An arginine on a loop of the target, a bacterial cupin type-2 domain-containing protein, lies within reach of several residues of a 79-residue minibinder. Every structure here is computed, and every gain or loss in binding is a prediction model's judgement of the interface rather than a measurement.

Target sequence: MPDLKPPALDPASLPVKKGSDYPEPFKADVAGRERRALGDALGLKNFGVNLTRLPPGNASSQRHWHHRQDEFVYIVEGEVVLVTDAGEQVLTAGMVAGFPAGTGDGHHLINRSDKDVIYFEIGDRSANDEVDYPDIDMLVRWIDGEEKFVHKDGTPYPGQE

Starting binder: SEDPFDALIRSPNVTPEMKELLRQLQKNPKDKAAYKRLYRLVKRQEKNPGEYPVFTDADRAAIAQVYEELQRALSSDIF

Modelled complex:
């Protein structure tokens, strides 16, 4: 098989980031998540593209919404539960979800099946974004030019330097 | 429009250390340590107008554009 060269790549050639950078105790729900940063590897600057494998029992993230950044998801394989304020919907291969910035509708995906889920996740990279997490005591804020996890009262979680 | 990194590198109000960081970041916009250092130096200069040259409106606009580009590059895709 010939090697691919820019602007193409095989995602299998990329490193996997397992889990999240969340402060404790919020890592456990996403601990098995495996993410390949396709957009970064391809030199994309204005949005991120991630290929994600979500093992059984894992969530895509803590349930959240972005103030400035749009998100889009395309399900490649498997069955996943989309959770929003309106309730739950099952998504399967070929289905999509879009999350416009600023709606306040917290969302995430949960793999409640016994098989892996694979999906693309695309997010724009508008500057000065903020993230709210409706179910937990966490926010993301850009403070003094840096992204920080903070409590809802604004005090930072430790260990982020 | 003009590249905001080049505009600041040409600016007489930007210190030599900041110009070197700007060149470094133009080449590697994911260098978080260099970004943090640049951010601190800009804030220091803004707080000390008697000690450092005063940024013009053009300098400030270019700084804002540089910050937007670097913050986009440093995004962790937090979800």
């Amino acid at each position: 098989m010939p090697d691919l060269k820019p602007p193409a790549l095989d995602p299998a050639s990329l490193p996997v980031k397992k889990g999240s950078d969340y402060p404790e105790p919020f890592k456990a729900d996403v601990a098995g998540r495996e993410r390949r940063a396709l957009g970064d590897a391809l030199g994309l600057k204005n949005f991120g593209v991630n290929l994600t494998r979500l093992p059984p029992g894992n969530a895509s993230s803590q349930r959240h919404w972005h103030h400035r950044q749009d998100e889009f998801v395309y399900i490649v394989e498997g069955e996943v539960v989309l959770v929003t304020d309106a309730g739950e919907q099952v998504l399967t291969a070929g289905m999509v979800a879009g999350f416009p910035a600023g709606t306040g509708d917290g969302h995430h995906l949960i793999n409640r099946s016994d098989k892996d889920v694979i999906y693309f996740e695309i997010g724009d990279r508008s500057a000065n974004d903020e993230v709210d997490y409706p179910d937990i005591d966490m926010l993301v804020r850009w403070i003094d030019g840096e992204e920080k996890f903070v409590h809802k009262d604004g005090t930072p979680y430790p260990g982020q330097e | 429009s003009e590249d905001p990194f080049d505009a600041l590198i040409r600016s007489p109000n930007v210190t030599p250390e900041m110009k070197e960081l700007l060149r470094q970041l133009q080449k590697n916009p994911k260098d978080k340590a260099a970004y943090k250092r640049l951010y601190r130096l800009v804030k220091r200069q803004e707080k000390n107008p008697g000690e450092y040259p005063v940024f013009t409106d053009a300098d400030r606009a270019a700084i804002a554009q540089v910050y937007e580009e670097l913050q986009r590059a440093l995004s962790s895709d937090i979800f």

That arginine is the target's R125. The binder's R72 and S75 rest against it, and its D77 forms a salt bridge with it. The binder's tail ends at the target's H64 and H66, while its third helix lies along the target's D144, G145 and E146. Each mutant is made from the best design so far and compared with it.

## Helix 3 and the last residue

The binder's K36 pairs with the target's E146, Y39 leans on the target's D144 and G145, and F79 meets the target's H64 and H66. What happens with K36V, Y39Q and F79L together?

The mutant is predicted to bind far worse than the start. It has no reliable placement on the target, so no new contacts can be read and no single replacement blamed.

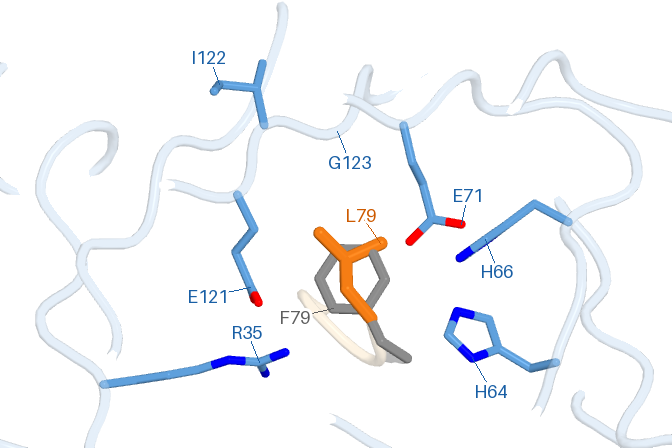
F79L, old side chain gray and new orange, with the target's H64, H66 and E121 among the residues in blue. These views use one predicted model apiece and draw its polar contacts as dashes; some don't hold up in repeat predictions, and the text doesn't count them.

## An acid at position 79

Besides touching the histidines, the binder's F79 hydrogen-bonds through its backbone to the target's Y22. How does F79D, trading the ring for a small acid, fare?

It is predicted to bind better and is carried forward. D79 forms salt bridges with the target's R33 and R35, sits against S61 and H64, and makes backbone hydrogen bonds to Y22, H64 and Y133. Pairing with the arginines probably outweighs the like charge of the target's nearby E121.

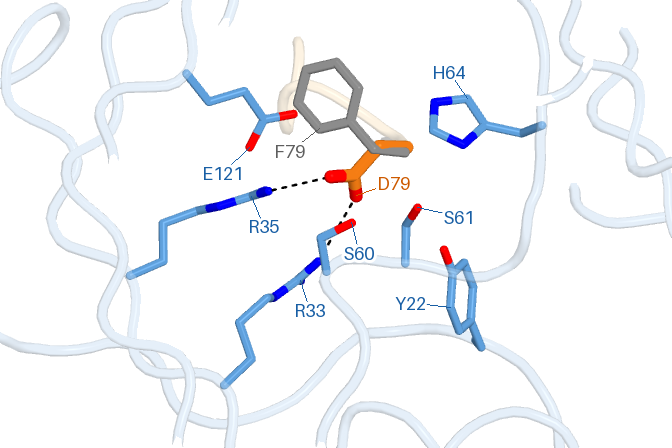
F79D among the target's Y22, R33, R35 and H64.

## A ring at position 78

The binder's I78 nestles against the target's V140, E147 and F149, its backbone bonded to the target's H66. Does I78F suit this patch?

This mutant is predicted to bind worse. Phenylalanine keeps the same partners, but the binder's S75 leaves the target's R125, suggesting that the larger side chain displaces the tail.

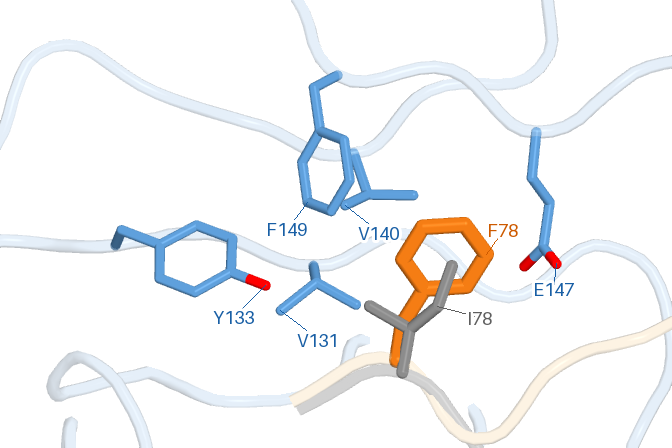
I78F beside the target's V140, E147 and F149.

## A hydroxyl at position 78

What about I78T, which offers the same largely nonpolar patch a smaller, polar side chain, branched like isoleucine?

Predicted binding is worse. Of isoleucine's partners, threonine retains only the target's F149, and the binder's D79 loses its salt bridge to the target's R33. A well-filled patch probably steadies the neighbouring residue too.

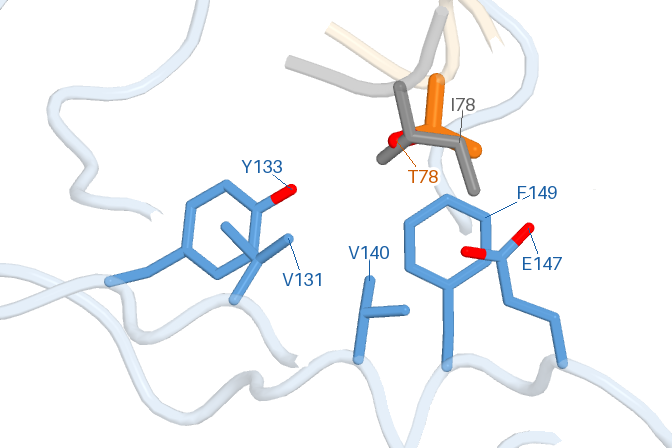
I78T with the target's V140, E147 and F149.

## A longer acid at position 77

The binder's D77 hydrogen-bonds to the target's N50 as well as pairing with R125. D77E keeps the charge and adds a carbon, so does length matter?

It appears to, as the mutant is predicted to bind worse. E77 loses both interactions and only grazes the target's R35. The longer chain likely carries the carboxylate out of register with those partners.

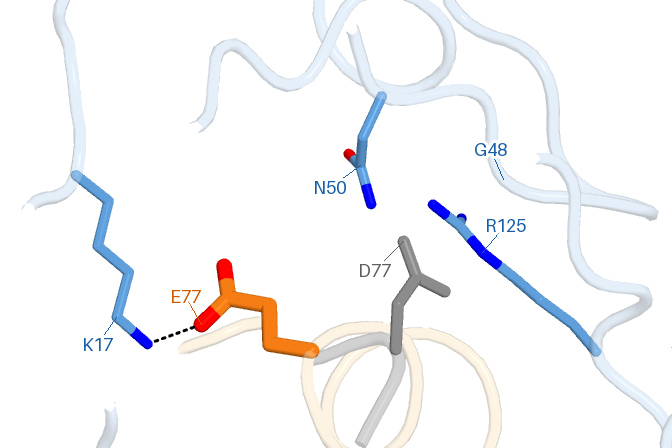
D77E near the target's N50 and R125.

## Leucine at position 77

Can D77L substitute nonpolar contact for aspartate's bonds to the target's N50 and R125?

With leucine, the design is predicted to bind worse. L77 settles against the target's G48 and G123, which apparently does not repay the lost hydrogen bond and salt bridge.

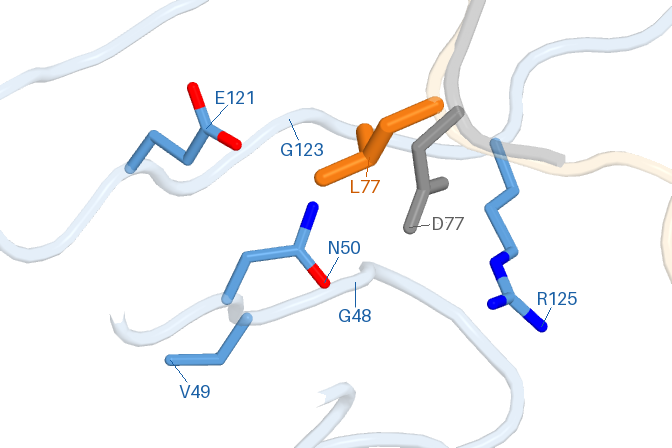
D77L among the target's G48, N50, G123 and R125.

## Isoleucine at position 30

In a binder loop, K30 forms a salt bridge with the target's D40. What does K30I do?

The result is worse predicted binding. I30 finds no lasting contact with the target, so the missing charge pair is the likely cost.

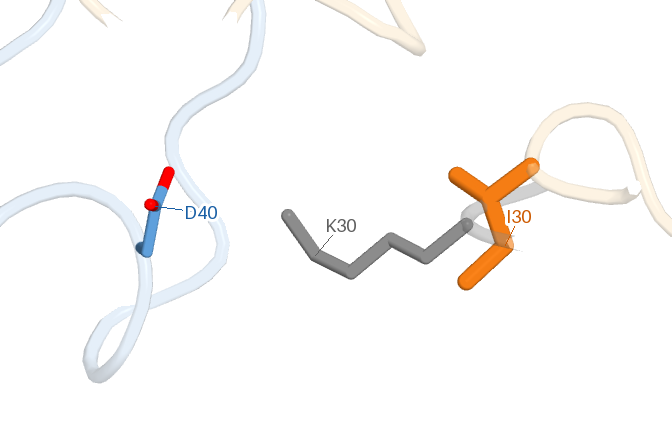
K30I and the target's D40.

## Tryptophan at position 77

D77W puts a broad aromatic surface where aspartate engages the target's N50 and R125. How does that exchange turn out?

The mutant is predicted to bind worse. W77 lies against the target's N50, E121 and G123, but aspartate's polar bonds are gone and the binder's S75 slips off the target's R125. Matching charge and geometry seem to count for more here than bulk.

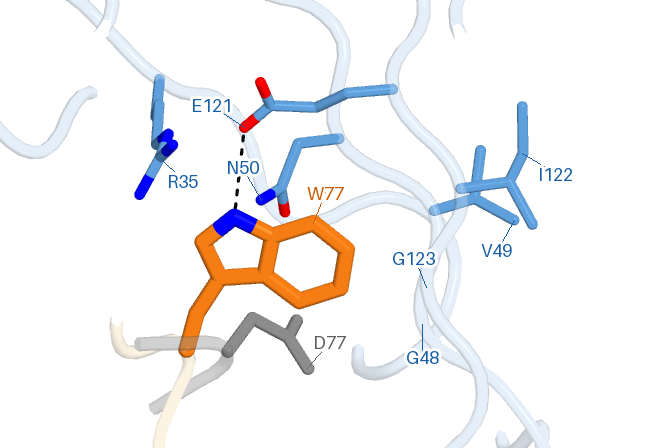
D77W among the target's N50, E121 and G123.

## Valine at position 30

And if K30V replaces the lysine that pairs with the target's D40 with a compact, nonpolar residue?

This too is predicted to bind worse. Like isoleucine, valine makes no consistent contact, supporting the idea that the position needs reach and positive charge.

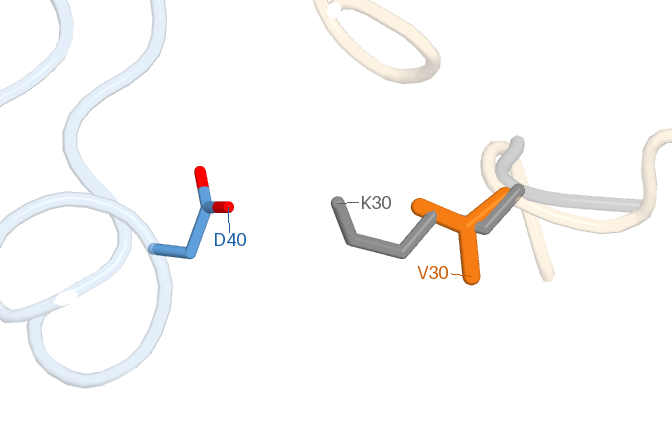
K30V and the target's D40.

## A ring in helix 4

The binder's R72 lies along the target's R125 and hydrogen-bonds to its backbone. How does R72Y compare?

It is predicted to bind far worse. Y72 touches the target's K45, R125 and S126 without that bond, and the binder's Y39 loses its own bond to the backbone of the target's G145. The stiff ring may shift the binder enough to disturb another helix's contacts.

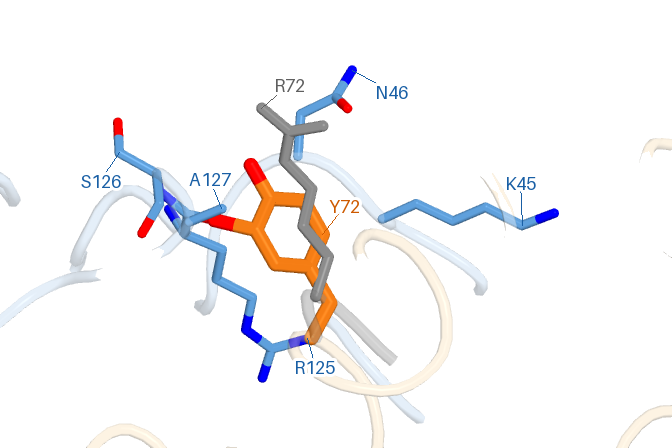
R72Y beside the target's K45, R125 and S126.

## Related side chains at 30, 39 and 78

K30R, Y39H and I78L alter residues that meet, respectively, the target's D40, its D144 and G145, and its patch around V140. What is their combined effect?

Together they give a mutant predicted to bind far worse. R30 keeps the salt bridge but nears the target's positive R125, H39 lacks tyrosine's hydrogen bond to the G145 backbone, and L78 keeps isoleucine's side-chain partners without the backbone bond to the target's H66. The missing bonds may explain the drop, though the replacements cannot be separated.

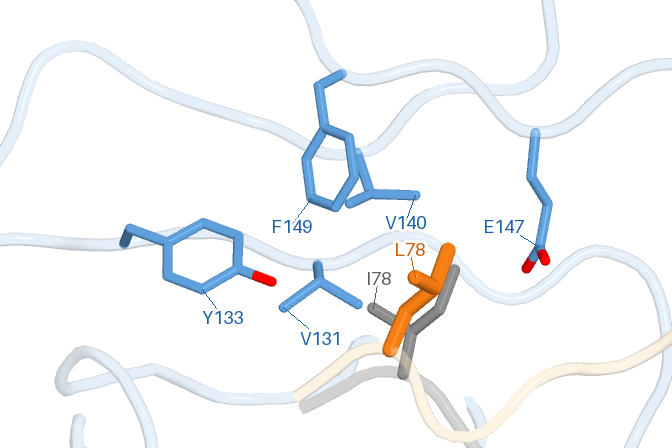
I78L with the target's V140, E147 and F149.

## Shorter side chains at 68, 72 and 78

The binder's E68 rests on the target's A127, R72 on the target's R125, and I78 on the V140 patch. What follows from trimming them with E68N, R72V and I78V?

Modelled binding gets worse. N68 only brushes A127, V72 touches R125 without a hydrogen bond, and V78 keeps the target's H66 and F149 but loses V140 and E147. Thinner contact across these sites is a plausible cause.

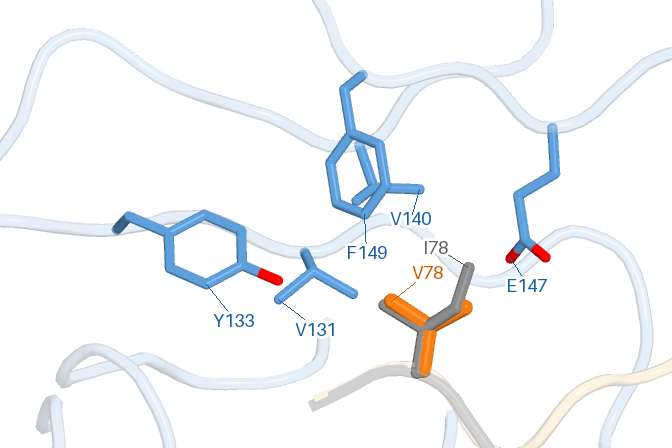
I78V near the target's V140, E147 and F149.

## A ring at position 75

The binder's small S75, in the tail, sits against the target's R125. What comes of S75F?

This mutant is predicted to bind better, and F75 joins D79 in the best design so far. The ring reaches the target's W142, E146 and E147, while the binder's S76 takes over contact with R125 and hydrogen-bonds to it. The gain probably comes from covering new surface while R125 stays engaged.

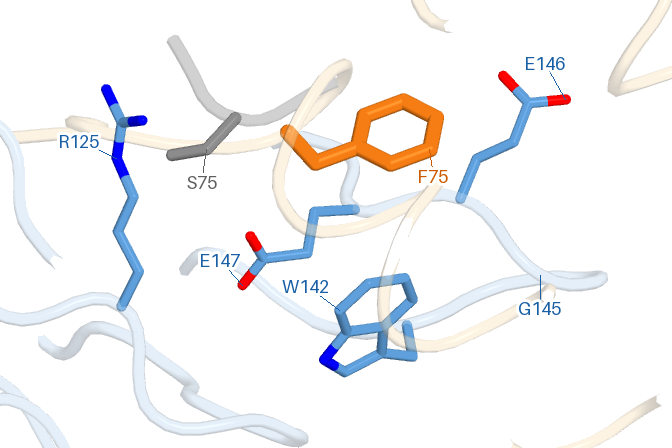
S75F among the target's R125, W142, E146 and E147.

## Positions 75, 76 and 78

The binder's F75 now meets the target's W142, S76 the target's R125, and I78 the V140 patch. How does the tail respond to F75M, S76L and I78L?

The design is predicted to bind far worse. M75 turns to the target's R125, L76 to F149, and L78 to V131, V140 and Y133, while the binder's D77 swaps the target's R125 for R35. The tail appears to have slipped out of register, though no one replacement can be held responsible.

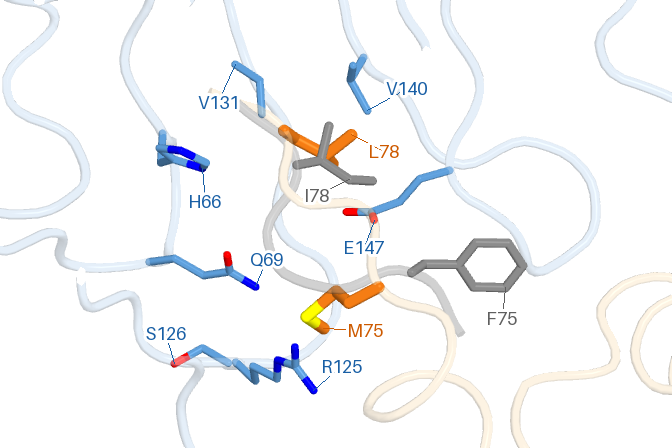
I78L and F75M with the target's H66, R125, V131 and V140.

## Positions 30, 67 and 75

The binder's K30 pairs with the target's D40, its Y67 has no regular partner, and its F75 covers the target's W142, E146 and E147. Where do K30R, Y67I and F75Y lead?

The mutant is predicted to bind better, and all three are kept. Y75 holds the ring's contacts and adds a hydrogen bond to E146, R30 still pairs with D40 despite nearing the target's R125, and I67 remains without a partner. The binder's Q71 also gains a bond to the backbone of the target's G145. The new hydrogen bonds may help, but credit belongs to the set.

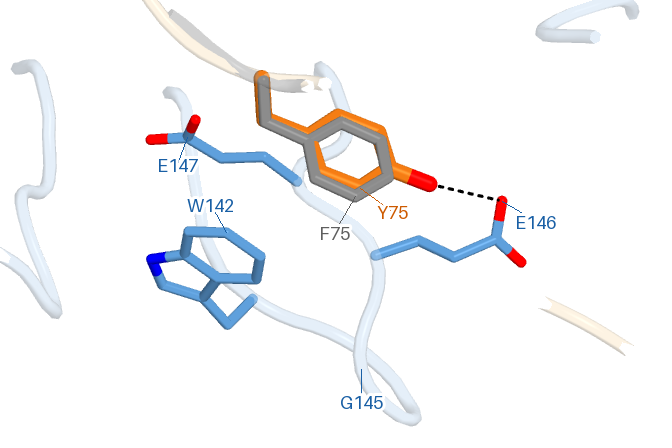
F75Y beside the target's W142, G145, E146 and E147.

## Positions 3, 36 and 58

The binder's K36 now touches the target's E146 and pairs with E161, while the binder's D3 and A58 make no sustained contact. What do D3S, K36R and A58E bring?

Predicted binding is about the same. R36 touches both glutamates, moves its salt bridge to E146 and approaches the target's positive K148, probably an even trade. Neither S3 nor E58 engages the target.

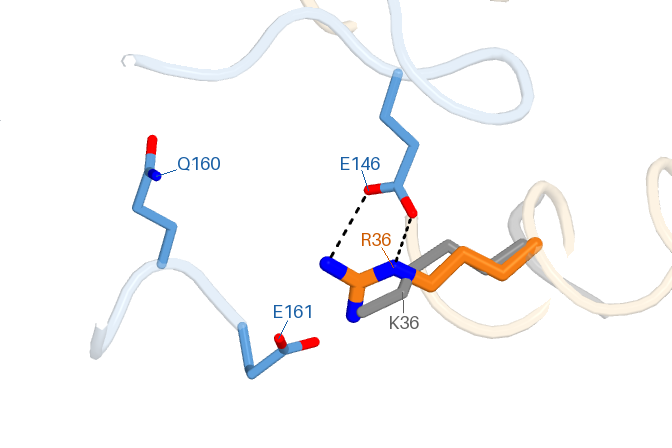
K36R with the target's E146, Q160 and E161.

## Position 36 alone

Does K36R by itself, replacing the lysine beside the target's E146 and E161, behave differently?

It too is predicted to bind about as well as the best design so far, so lysine stays. R36 makes the same contacts as in the previous mutant, suggesting that the other replacements were masking nothing.

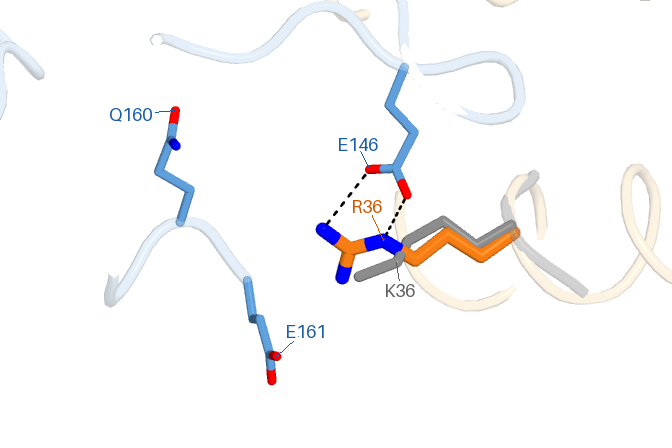
K36R near the target's E146, Q160 and E161.

## Leucine at position 79

The binder's D79 pairs with the target's R33 and R35 but lies near the target's acidic E121. What happens when D79L removes the charge?

The mutant is predicted to bind worse. L79 keeps the backbone bond to the target's Y22 and touches H66, but the salt bridges vanish, as do hydrogen bonds from the binder's Y75, D77 and I78. Aspartate seems to anchor the whole tail.

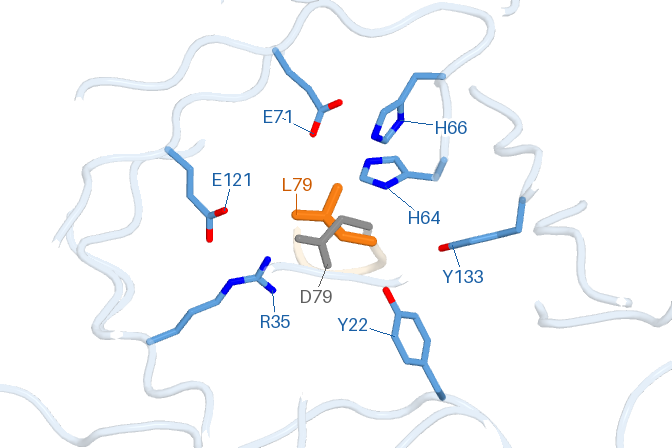
D79L among the target's Y22, R35, H64 and H66.

## What the target wants

The best design overall carries K30R, Y67I, S75Y and F79D, and is predicted to bind far better than the start, with a confidently modelled interface.

Final binder: SEDPFDALIRSPNVTPEMKELLRQLQKNPRDKAAYKRLYRLVKRQEKNPGEYPVFTDADRAAIAQVIEELQRALYSDID

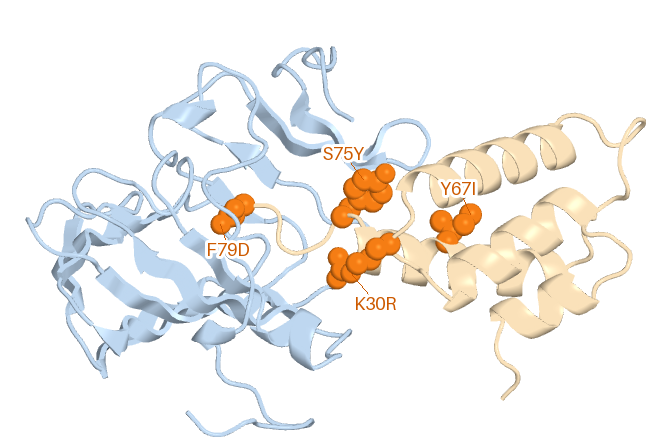
The final complex, with the target pale blue, the binder pale orange and the side chains that differ from the start as orange spheres.

The predictions favor a closely fitted binder tail. Position 79 does best with aspartate, facing the target's R33 and R35. Position 78 prefers isoleucine against the target's V140 and F149, and position 77 a short acid for the target's N50 and R125. Position 75 benefits from an aromatic ring on the target's W142, where tyrosine can also bond to E146.

Beyond the tail, they favor a long, positive side chain at binder position 30 for the target's D40, and arginine at 72 along the target's R125. Lysine and arginine serve about equally at 36. The binder's Y39 seems worth keeping for its bond to the target's G145, though it was never replaced alone.

The changes to avoid, by these predictions, are nonpolar residues at binder positions 30, 77 and 79, a longer acid at 77, a bulky ring or small polar residue at 78, and tyrosine at 72.